# Redesigning a nanobody against an Hpt domain-containing protein

The target is an Hpt domain-containing protein from Gammaproteobacteria.

Target sequence: MTDRFAQLKLKYTSTFAQKKQDLKSAWENKEMTVLENGLHKLAGSSGGYGFDELSVLCYQAMKLLDGYNPDNSNQLTEVLTQIFAILEKG

Starting nanobody, numbered sequentially along its chain: QVQLVESGGGLVQAGGSLRLSCAASGSTSSIIIIGWYRQAPGKQRELVAAIVRVGLTYYADSVKGRFTISRDNAKNTVYLQMNSLKPGDTAVYYCNLMELEGDTYVRYWGQGTQVTVSS

Computed backbone of the complex, before any changes:
Amino acid sequence: MTDRFAQLKLKYTSTFAQKKQDLKSAWENKEMTVLENGLHKLAGSSGGYGFDELSVLCYQAMKLLDGYNPDNSNQLTEVLTQIFAILEKG
Amino acid sequence: QVQLVESGGGLVQAGGSLRLSCAASGSTSSIIIIGWYRQAPGKQRELVAAIVRVGLTYYADSVKGRFTISRDNAKNTVYLQMNSLKPGDTAVYYCNLMELEGDTYVRYWGQGTQVTVSS
Repeated sequence: MTDRFAQLKLKYTSTFAQKKQDLKSAWENKEMTVLENGLHKLAGSSGGYGFDELSVLCYQAMKLLDGYNPDNSNQLTEVLTQIFAILEKG
Repeated sequence: QVQLVESGGGLVQAGGSLRLSCAASGSTSSIIIIGWYRQAPGKQRELVAAIVRVGLTYYADSVKGRFTISRDNAKNTVYLQMNSLKPGDTAVYYCNLMELEGDTYVRYWGQGTQVTVSS
């Protein structure tokens, strides 16, 4: 169990750089459906690998994106920046 | 450096209420997320409730509708109001704070406070 789970977790975190780039590109290009789908996948998977904070932040980013408007854009940007920081550091 | 001090734990009968407090001291200007975890004997520590910097909240399914997390902006204090307590809520409750320091995230943990719910 521990060897297999440790290998799965390592493989999971090895994708963080690509996940960060995909989410960041989607946000910069305002591809909101792509961004939401990526956040959903990350929210759903990250808690199982012990990344509870990442999962919570992704869920909150999805909530902000669902009601996105100019009034909440600073909040969404802040949450996304925090997600990117976690993905960069693993 | 951040120091977290929990209080408000104790023994309570099922159906009762407790309010946990977590006072943070030190620099807290870059909080990402602050929340409460719990750990029952022989079980893994689990996230119970959290509040992110922008004010949005999260609750584990097992506590939704019974627990409420809140923050006092002036006191750097986070509360967990626990209502309708069940014996299954018995655990050590830990305050946890994650913040960004420079380009690195850091986690701080309190020492924990025991909550015991008797039937």

All structures and effects on binding described here are computed predictions, and none has been checked by experiment.

## Candidate 1: I32Y

The change I32Y, in CDR1 of the nanobody, is computed to be unfavorable. In the starting design, which serves as the parent sequence, Ile32 rests against the target's Leu57 and Gln82. With tyrosine there, the complex cannot be modelled reliably, so the new contacts are unknown. The ring may fit poorly in a space that suits isoleucine.

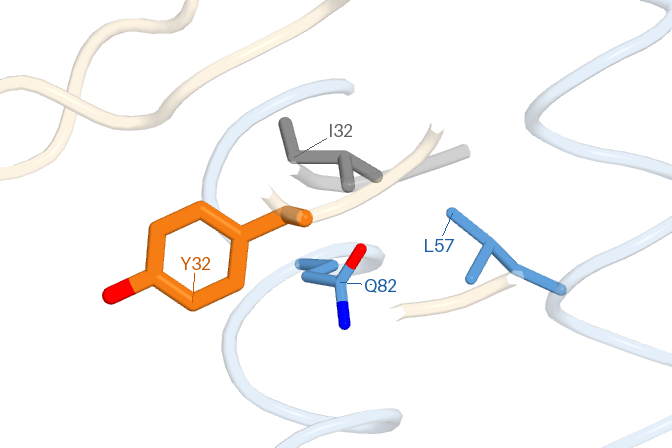
I32Y beside the target's Leu57 and Gln82, with the old side chain in gray, the new one in orange and target residues in blue. Throughout, dashed lines are the polar contacts of just the one model drawn; the text follows the consensus of the predictions, so the two can differ.

## Candidate 2: D103Y

In CDR3, D103Y is computed to be unfavorable. Asp103 forms a hydrogen bond from its backbone to the target's Lys89, whereas the variant has no dependable predicted position on the target. Tyrosine offers the same backbone groups, so the cost may come from an altered loop shape or from losing a negative charge near the lysine.

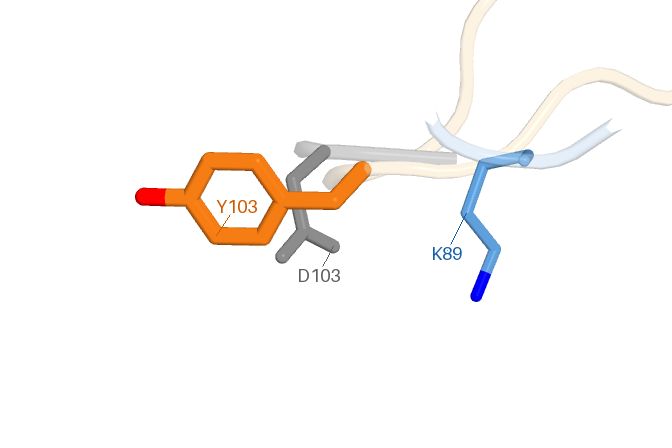
D103Y, shown with Lys89 of the target.

## Candidate 3: R53F

The computed effect of R53F, in CDR2, is unfavorable. Arg53 lies against the target's Glu78 and forms a salt bridge with it. Where phenylalanine would sit is uncertain, but an uncharged ring cannot pair with a carboxylate in this way, which is a likely reason for the result.

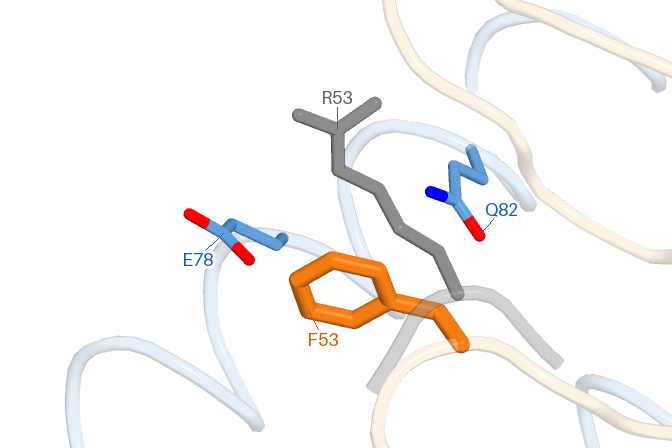
R53F with the target's Glu78 and Gln82.

## Candidate 4: R107F

R107F, a CDR3 change, is computed to be strongly unfavorable. In the parent sequence, Arg107 makes a salt bridge to the target's Glu53. The variant yields no trustworthy model of the complex, but the outcome suggests that this acidic site needs a positively charged partner.

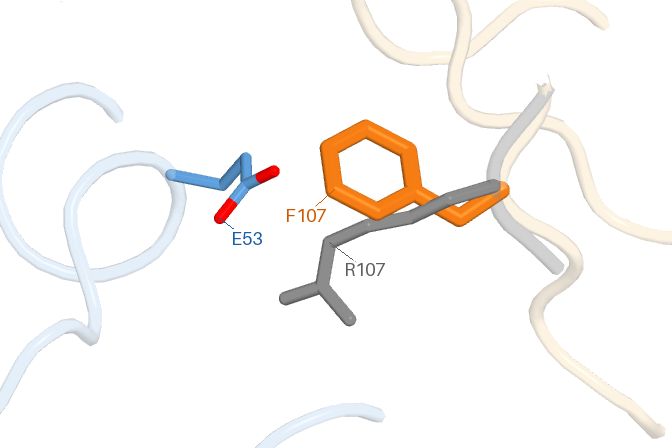
R107F laid onto the parent's pose, with the target's Glu53.

## Candidate 5: Y58I

Y58I alters CDR2 and is computed to be unfavorable. The ring of Tyr58 covers the target's Val56. Isoleucine is hydrophobic too, but it is shorter and lacks a flat face, so it may cover the valine less well. The variant's placement is too uncertain to confirm this.

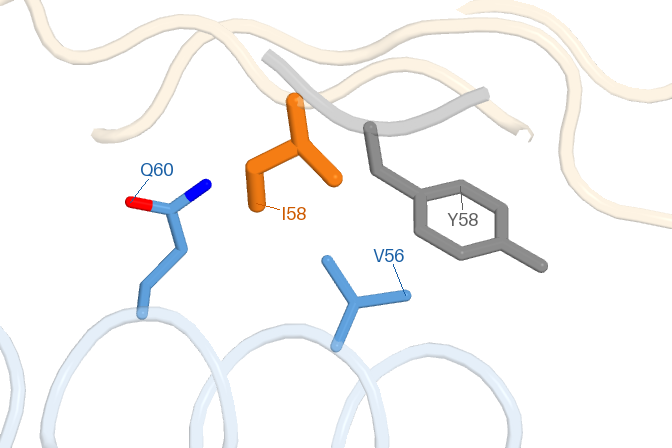
Y58I near Val56 and Gln60 of the target.

## Candidate 6: L56H

For L56H, in CDR2, the computed outcome is strongly unfavorable. Leu56 nestles against the target's Gln60 and Leu64, and no clear binding arrangement emerges with histidine. A rigid, polar ring is plausibly a poor substitute for leucine's shape and nonpolar surface.

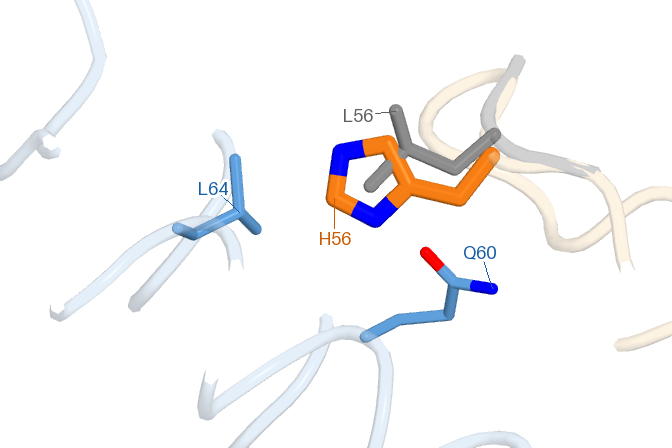
L56H superimposed on the parent's pose, beside the target's Gln60 and Leu64.

## Candidate 7: T57Y

The CDR2 change T57Y is computed to be strongly unfavorable. Thr57 uses its backbone to hydrogen-bond with the target's Gln60, and the contacts of tyrosine cannot be assigned. Replacing a small, β-branched residue with a large ring may disturb the backbone geometry on which that bond depends.

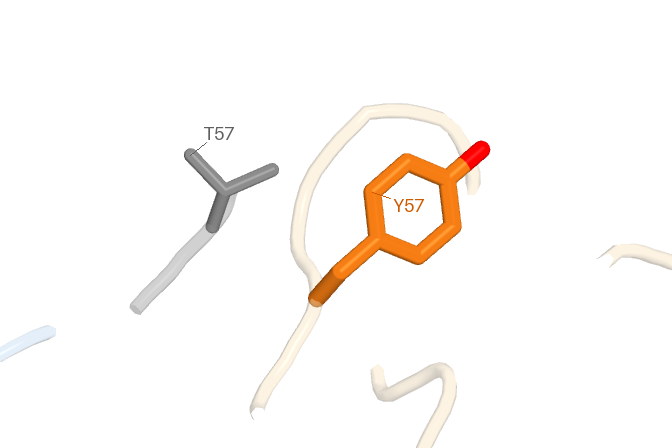
T57Y, with no target residue near enough to be drawn.

## Candidate 8: I32L

I32L, in CDR1, is computed to be unfavorable. Whether leucine keeps the contacts of Ile32 with the target's Leu57 and Gln82 is unresolved, because the modelled complex is unreliable. The two side chains have the same size and similar hydrophobicity, which points to the position of the branch as what matters here.

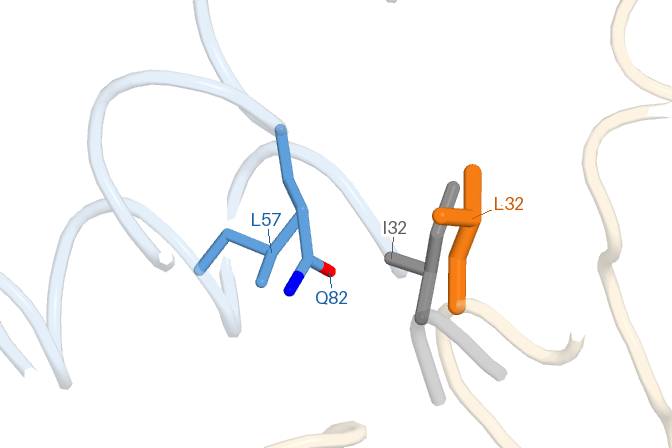
I32L with the target's Leu57 and Gln82.

## Candidate 9: L56Y

With L56Y in CDR2, the computed effect is unfavorable, and the starting design remains the parent sequence. Tyrosine cannot be placed with confidence where Leu56 meets the target's Gln60 and Leu64. It costs less than the smaller histidine, so bulk alone is not the explanation. Both rings probably match this surface less well than leucine.

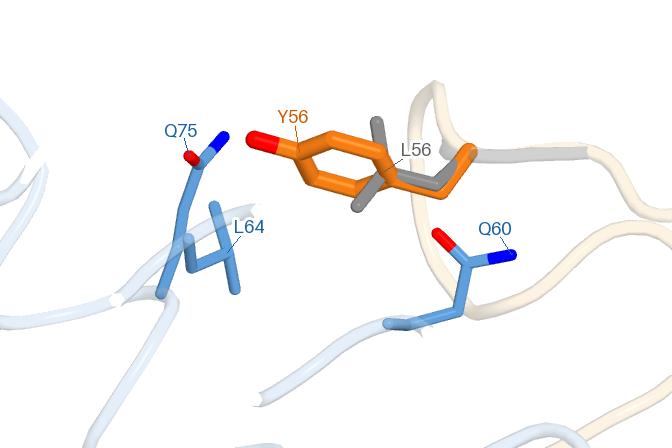
L56Y laid onto the parent's pose, with Gln60, Leu64 and Gln75 of the target.

## Candidate 10: V52L

V52L, in CDR2, is computed to be strongly favorable, and this candidate becomes the parent sequence. Leu52 touches the same target residues as Val52, namely Leu57 and Gln60. Its extra carbon and longer reach may fill the space against this helix more completely while keeping the contact nonpolar.

Elsewhere, the nanobody's Arg107 gains a hydrogen bond to the backbone of the target's Gly50. A change in one loop can thus affect the modelled contacts of another, perhaps through a small shift of the whole nanobody.

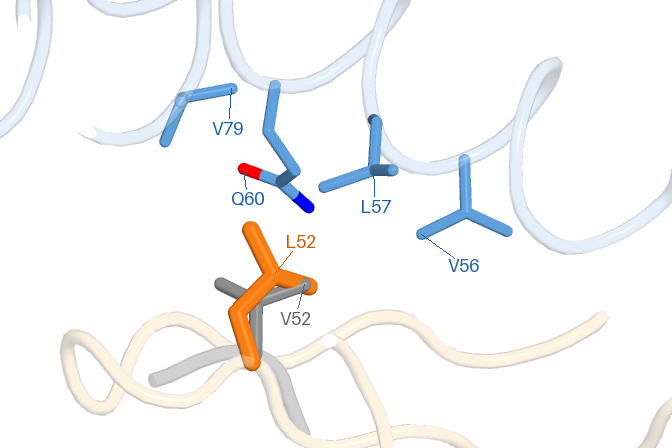
V52L among the target's Val56, Leu57, Gln60 and Val79.

## Candidate 11: Y105L

The CDR3 change Y105L is computed to be favorable and is carried forward with V52L. Like Tyr105, Leu105 lies against the target's Ile86 and Lys89. An aliphatic side chain may fit more neatly against the isoleucine and the hydrocarbon stem of the lysine. The hydrogen bond from the nanobody's Arg107 to the target's Gly50 disappears, so a candidate can improve without it.

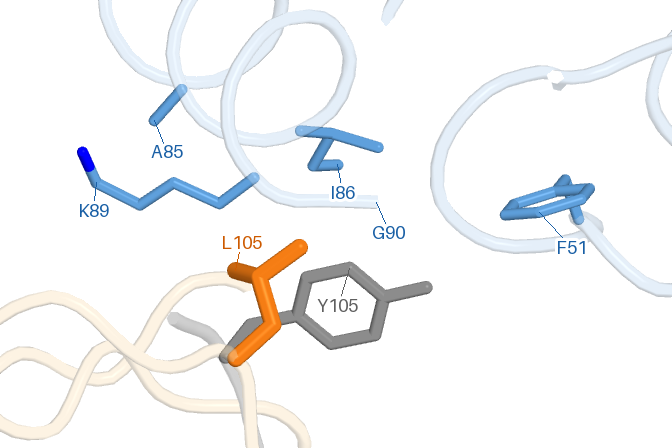
Y105L with Phe51, Ala85, Ile86, Lys89 and Gly90 of the target.

## Candidate 12: L100I

L100I, in CDR3, has a favorable computed effect and joins V52L and Y105L in the parent sequence. Both the old and the new side chain contact the target's Lys89, and the nanobody's Arg107 recovers its hydrogen bond to the target's Gly50 backbone. The β-branch may steady the loop or improve local fit, though the contacts do not establish a cause.

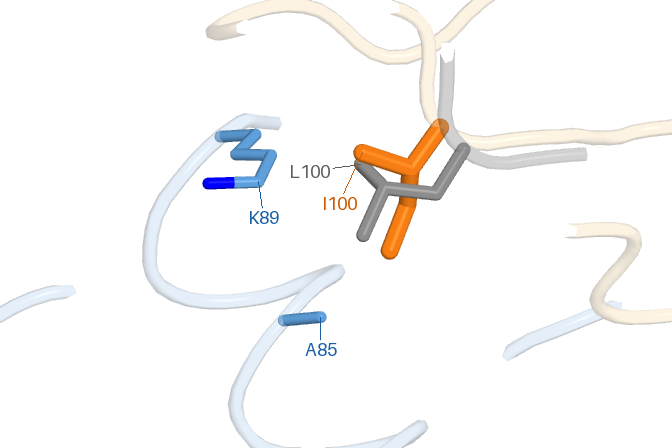
L100I beside the target's Ala85 and Lys89.

## Candidate 13: I34S

In CDR1, I34S is computed to be unfavorable. Neither isoleucine nor serine makes a lasting contact with the target. Even so, the nanobody's Leu47 loses its packing against the target's Asp52, and Arg107 loses its bond to the target's Gly50. Ile34 may support the nanobody's own structure in a way that a small polar residue cannot.

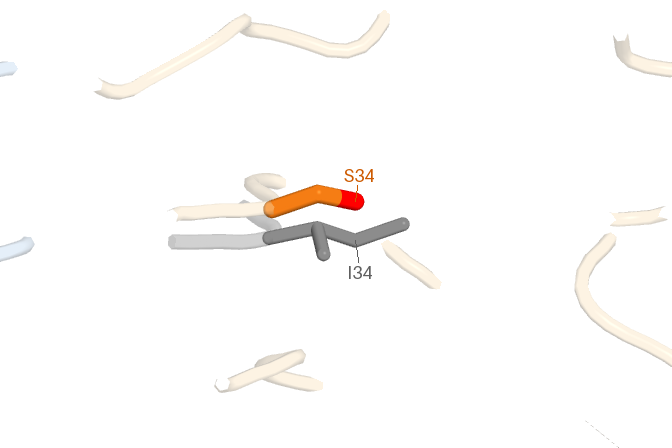
I34S, with no target residue close enough to appear.

## Candidate 14: R107K

The computed outcome of R107K, in CDR3, is unfavorable. Lysine keeps the salt bridge to the target's Glu53 and avoids arginine's close approach to the like-charged Lys9 of the target, but it loses the hydrogen bond to the Gly50 backbone.

New contacts elsewhere do not compensate: the nanobody's Ile32 meets the target's Leu57, and its Tyr37 hydrogen-bonds to Glu53. Since phenylalanine carries a larger penalty in the starting design, positive charge seems to supply part of what this position needs, with arginine's broad hydrogen-bonding group adding more.

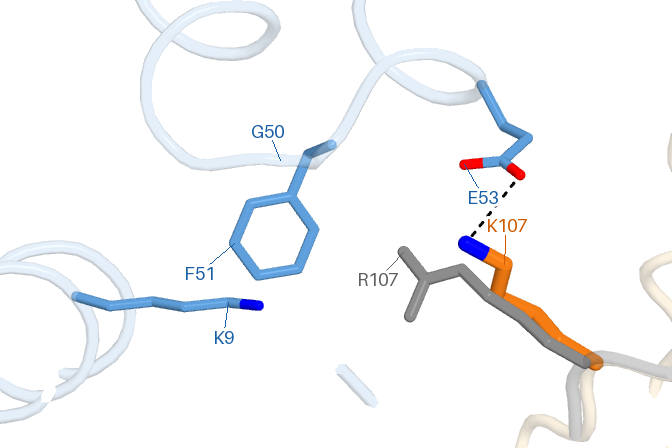
R107K with the target's Lys9, Gly50, Phe51 and Glu53.

## Candidate 15: I32N

I32N, a CDR1 change, is computed to be strongly unfavorable. In the current parent sequence, Ile32 sits against the target's Gln82 and Ile86, while the asparagine variant has no well-defined predicted arrangement. An amide probably sacrifices both shape and hydrophobic contact, consistent with a heavier penalty than tyrosine or leucine incurs in the starting design.

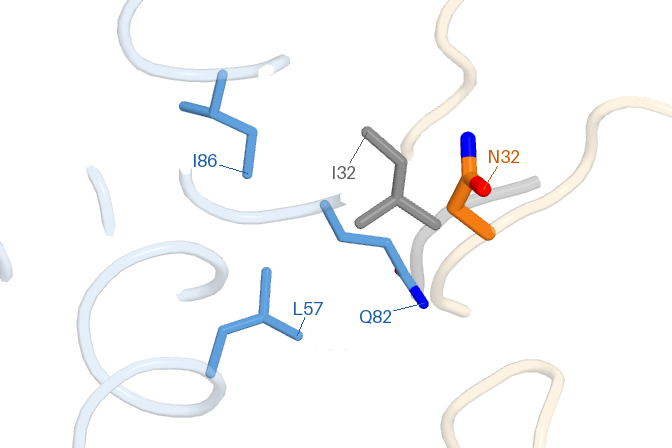
I32N near Leu57, Gln82 and Ile86 of the target.

## Candidate 16: G102R

G102R, in CDR3, is computed to be roughly neutral and is not carried forward. Gly102 only grazes the target's Lys89, and arginine finds no consistent partner. The long side chain probably points into solvent, where it adds little and costs little.

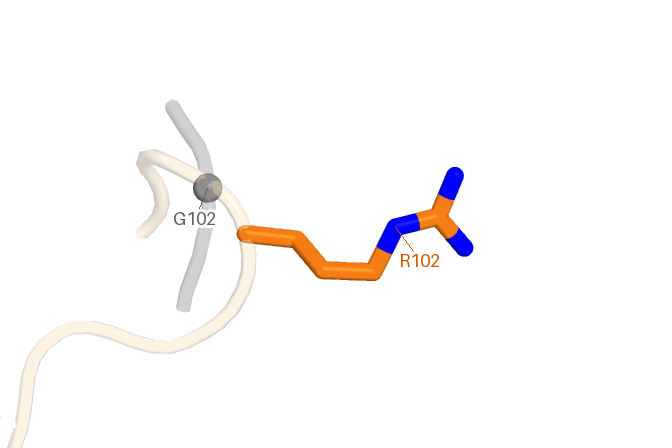
G102R, with no target residue within drawing range.

## Candidate 17: N96G

For the CDR3 change N96G, the computed effect is strongly unfavorable. Asn96 makes only glancing contact with the target's Glu53, and glycine makes no persistent contact, yet the interface rearranges. The nanobody's Tyr37 trades packing against the target's Asp52 for a hydrogen bond to Glu53, while its Ile32 and Val54 gain contact with the target's Leu57 and Val79, respectively.

In CDR3, Leu105 parts from the target's Lys89, and Arg107 loses its bond to the target's Gly50. A reasonable inference is that Asn96 organizes the base of this loop and that flexible glycine loosens it.

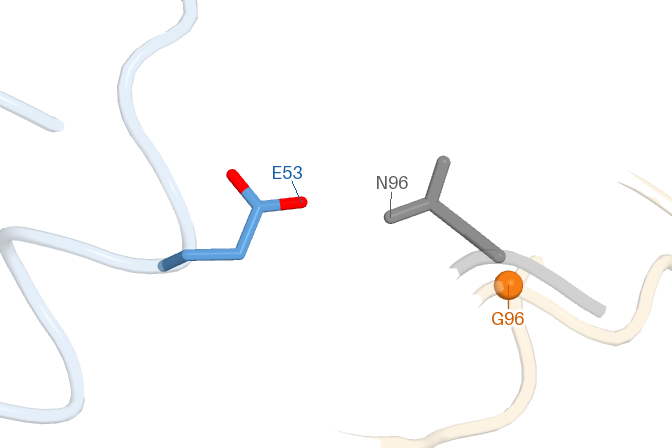
N96G, shown with the target's Glu53.

## Candidate 18: L56I

L56I, in CDR2, is computed to be strongly unfavorable. Leu56 contacts the target's Gln60 and Leu64, but the isoleucine variant cannot be positioned reliably. Moving the branch toward the backbone preserves hydrophobicity while changing reach and shape. Together with the histidine and tyrosine results, this suggests that the site depends on leucine's particular geometry.

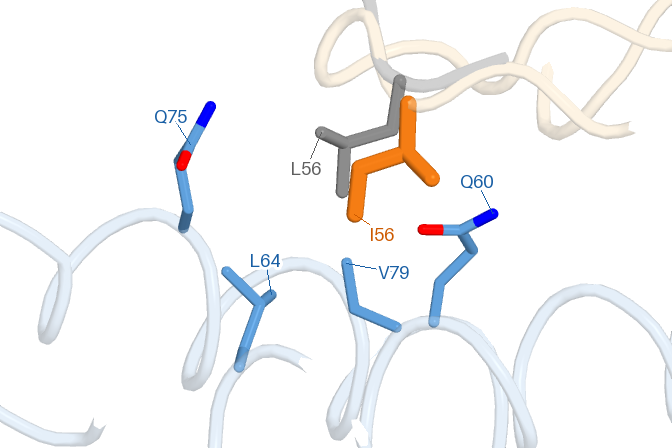
L56I superimposed on the parent's pose, with the target's Gln60, Leu64, Gln75 and Val79.

## The resulting design

The best design is candidate 12, which combines V52L, L100I and Y105L. It is computed to be far more favorable than the starting nanobody, and its interface is predicted with confidence.

Final sequence: QVQLVESGGGLVQAGGSLRLSCAASGSTSSIIIIGWYRQAPGKQRELVAAILRVGLTYYADSVKGRFTISRDNAKNTVYLQMNSLKPGDTAVYYCNLMEIEGDTLVRYWGQGTQVTVSS

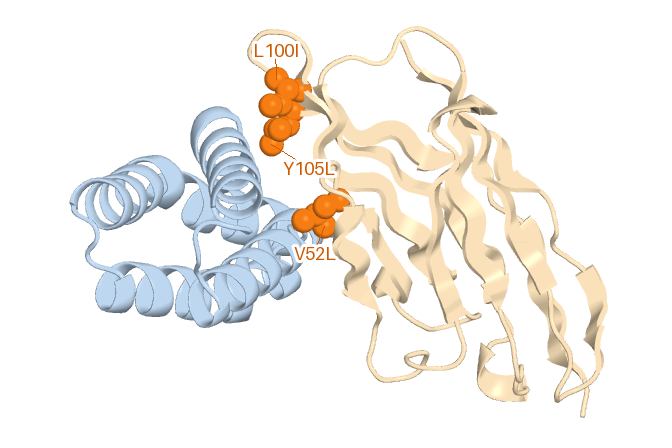
The whole final complex, with the target in pale blue, the nanobody in pale orange and the side chains changed by V52L, L100I and Y105L as orange spheres.

## What this target wants from a binder

The predictions favor closely fitted aliphatic side chains on two helical patches. On the first, the nanobody's Leu52 and Leu56 cover the target's Leu57, Gln60 and Leu64, while Ile33 and the aromatic Tyr58 meet the target's Val56. On the second, the nanobody's Ile32, Met98, Ile100 and Leu105 cover the target's Gln82, Ile86 and Lys89. Among the residues tried, leucine is preferred at nanobody positions 52, 56 and 105, and isoleucine at 32 and 100.

Around this packing, the models favor arginine at nanobody positions 53 and 107, opposite the target's Glu78 and Glu53, and threonine at 57, whose backbone bonds to the target's Gln60. The framework residues Tyr37 and Leu47 also touch the target's Asp52, and the nanobody's Val54 touches Glu78, but these positions, like 33 and 98, are untested.

The predictions argue against introducing aromatic rings at the contact positions tried, placing polar side chains at nanobody positions 32 or 56, and treating leucine and isoleucine as interchangeable. They also favor keeping the nanobody's Ile34 and Asn96, which make little or no contact with the target but appear to support the residues that do.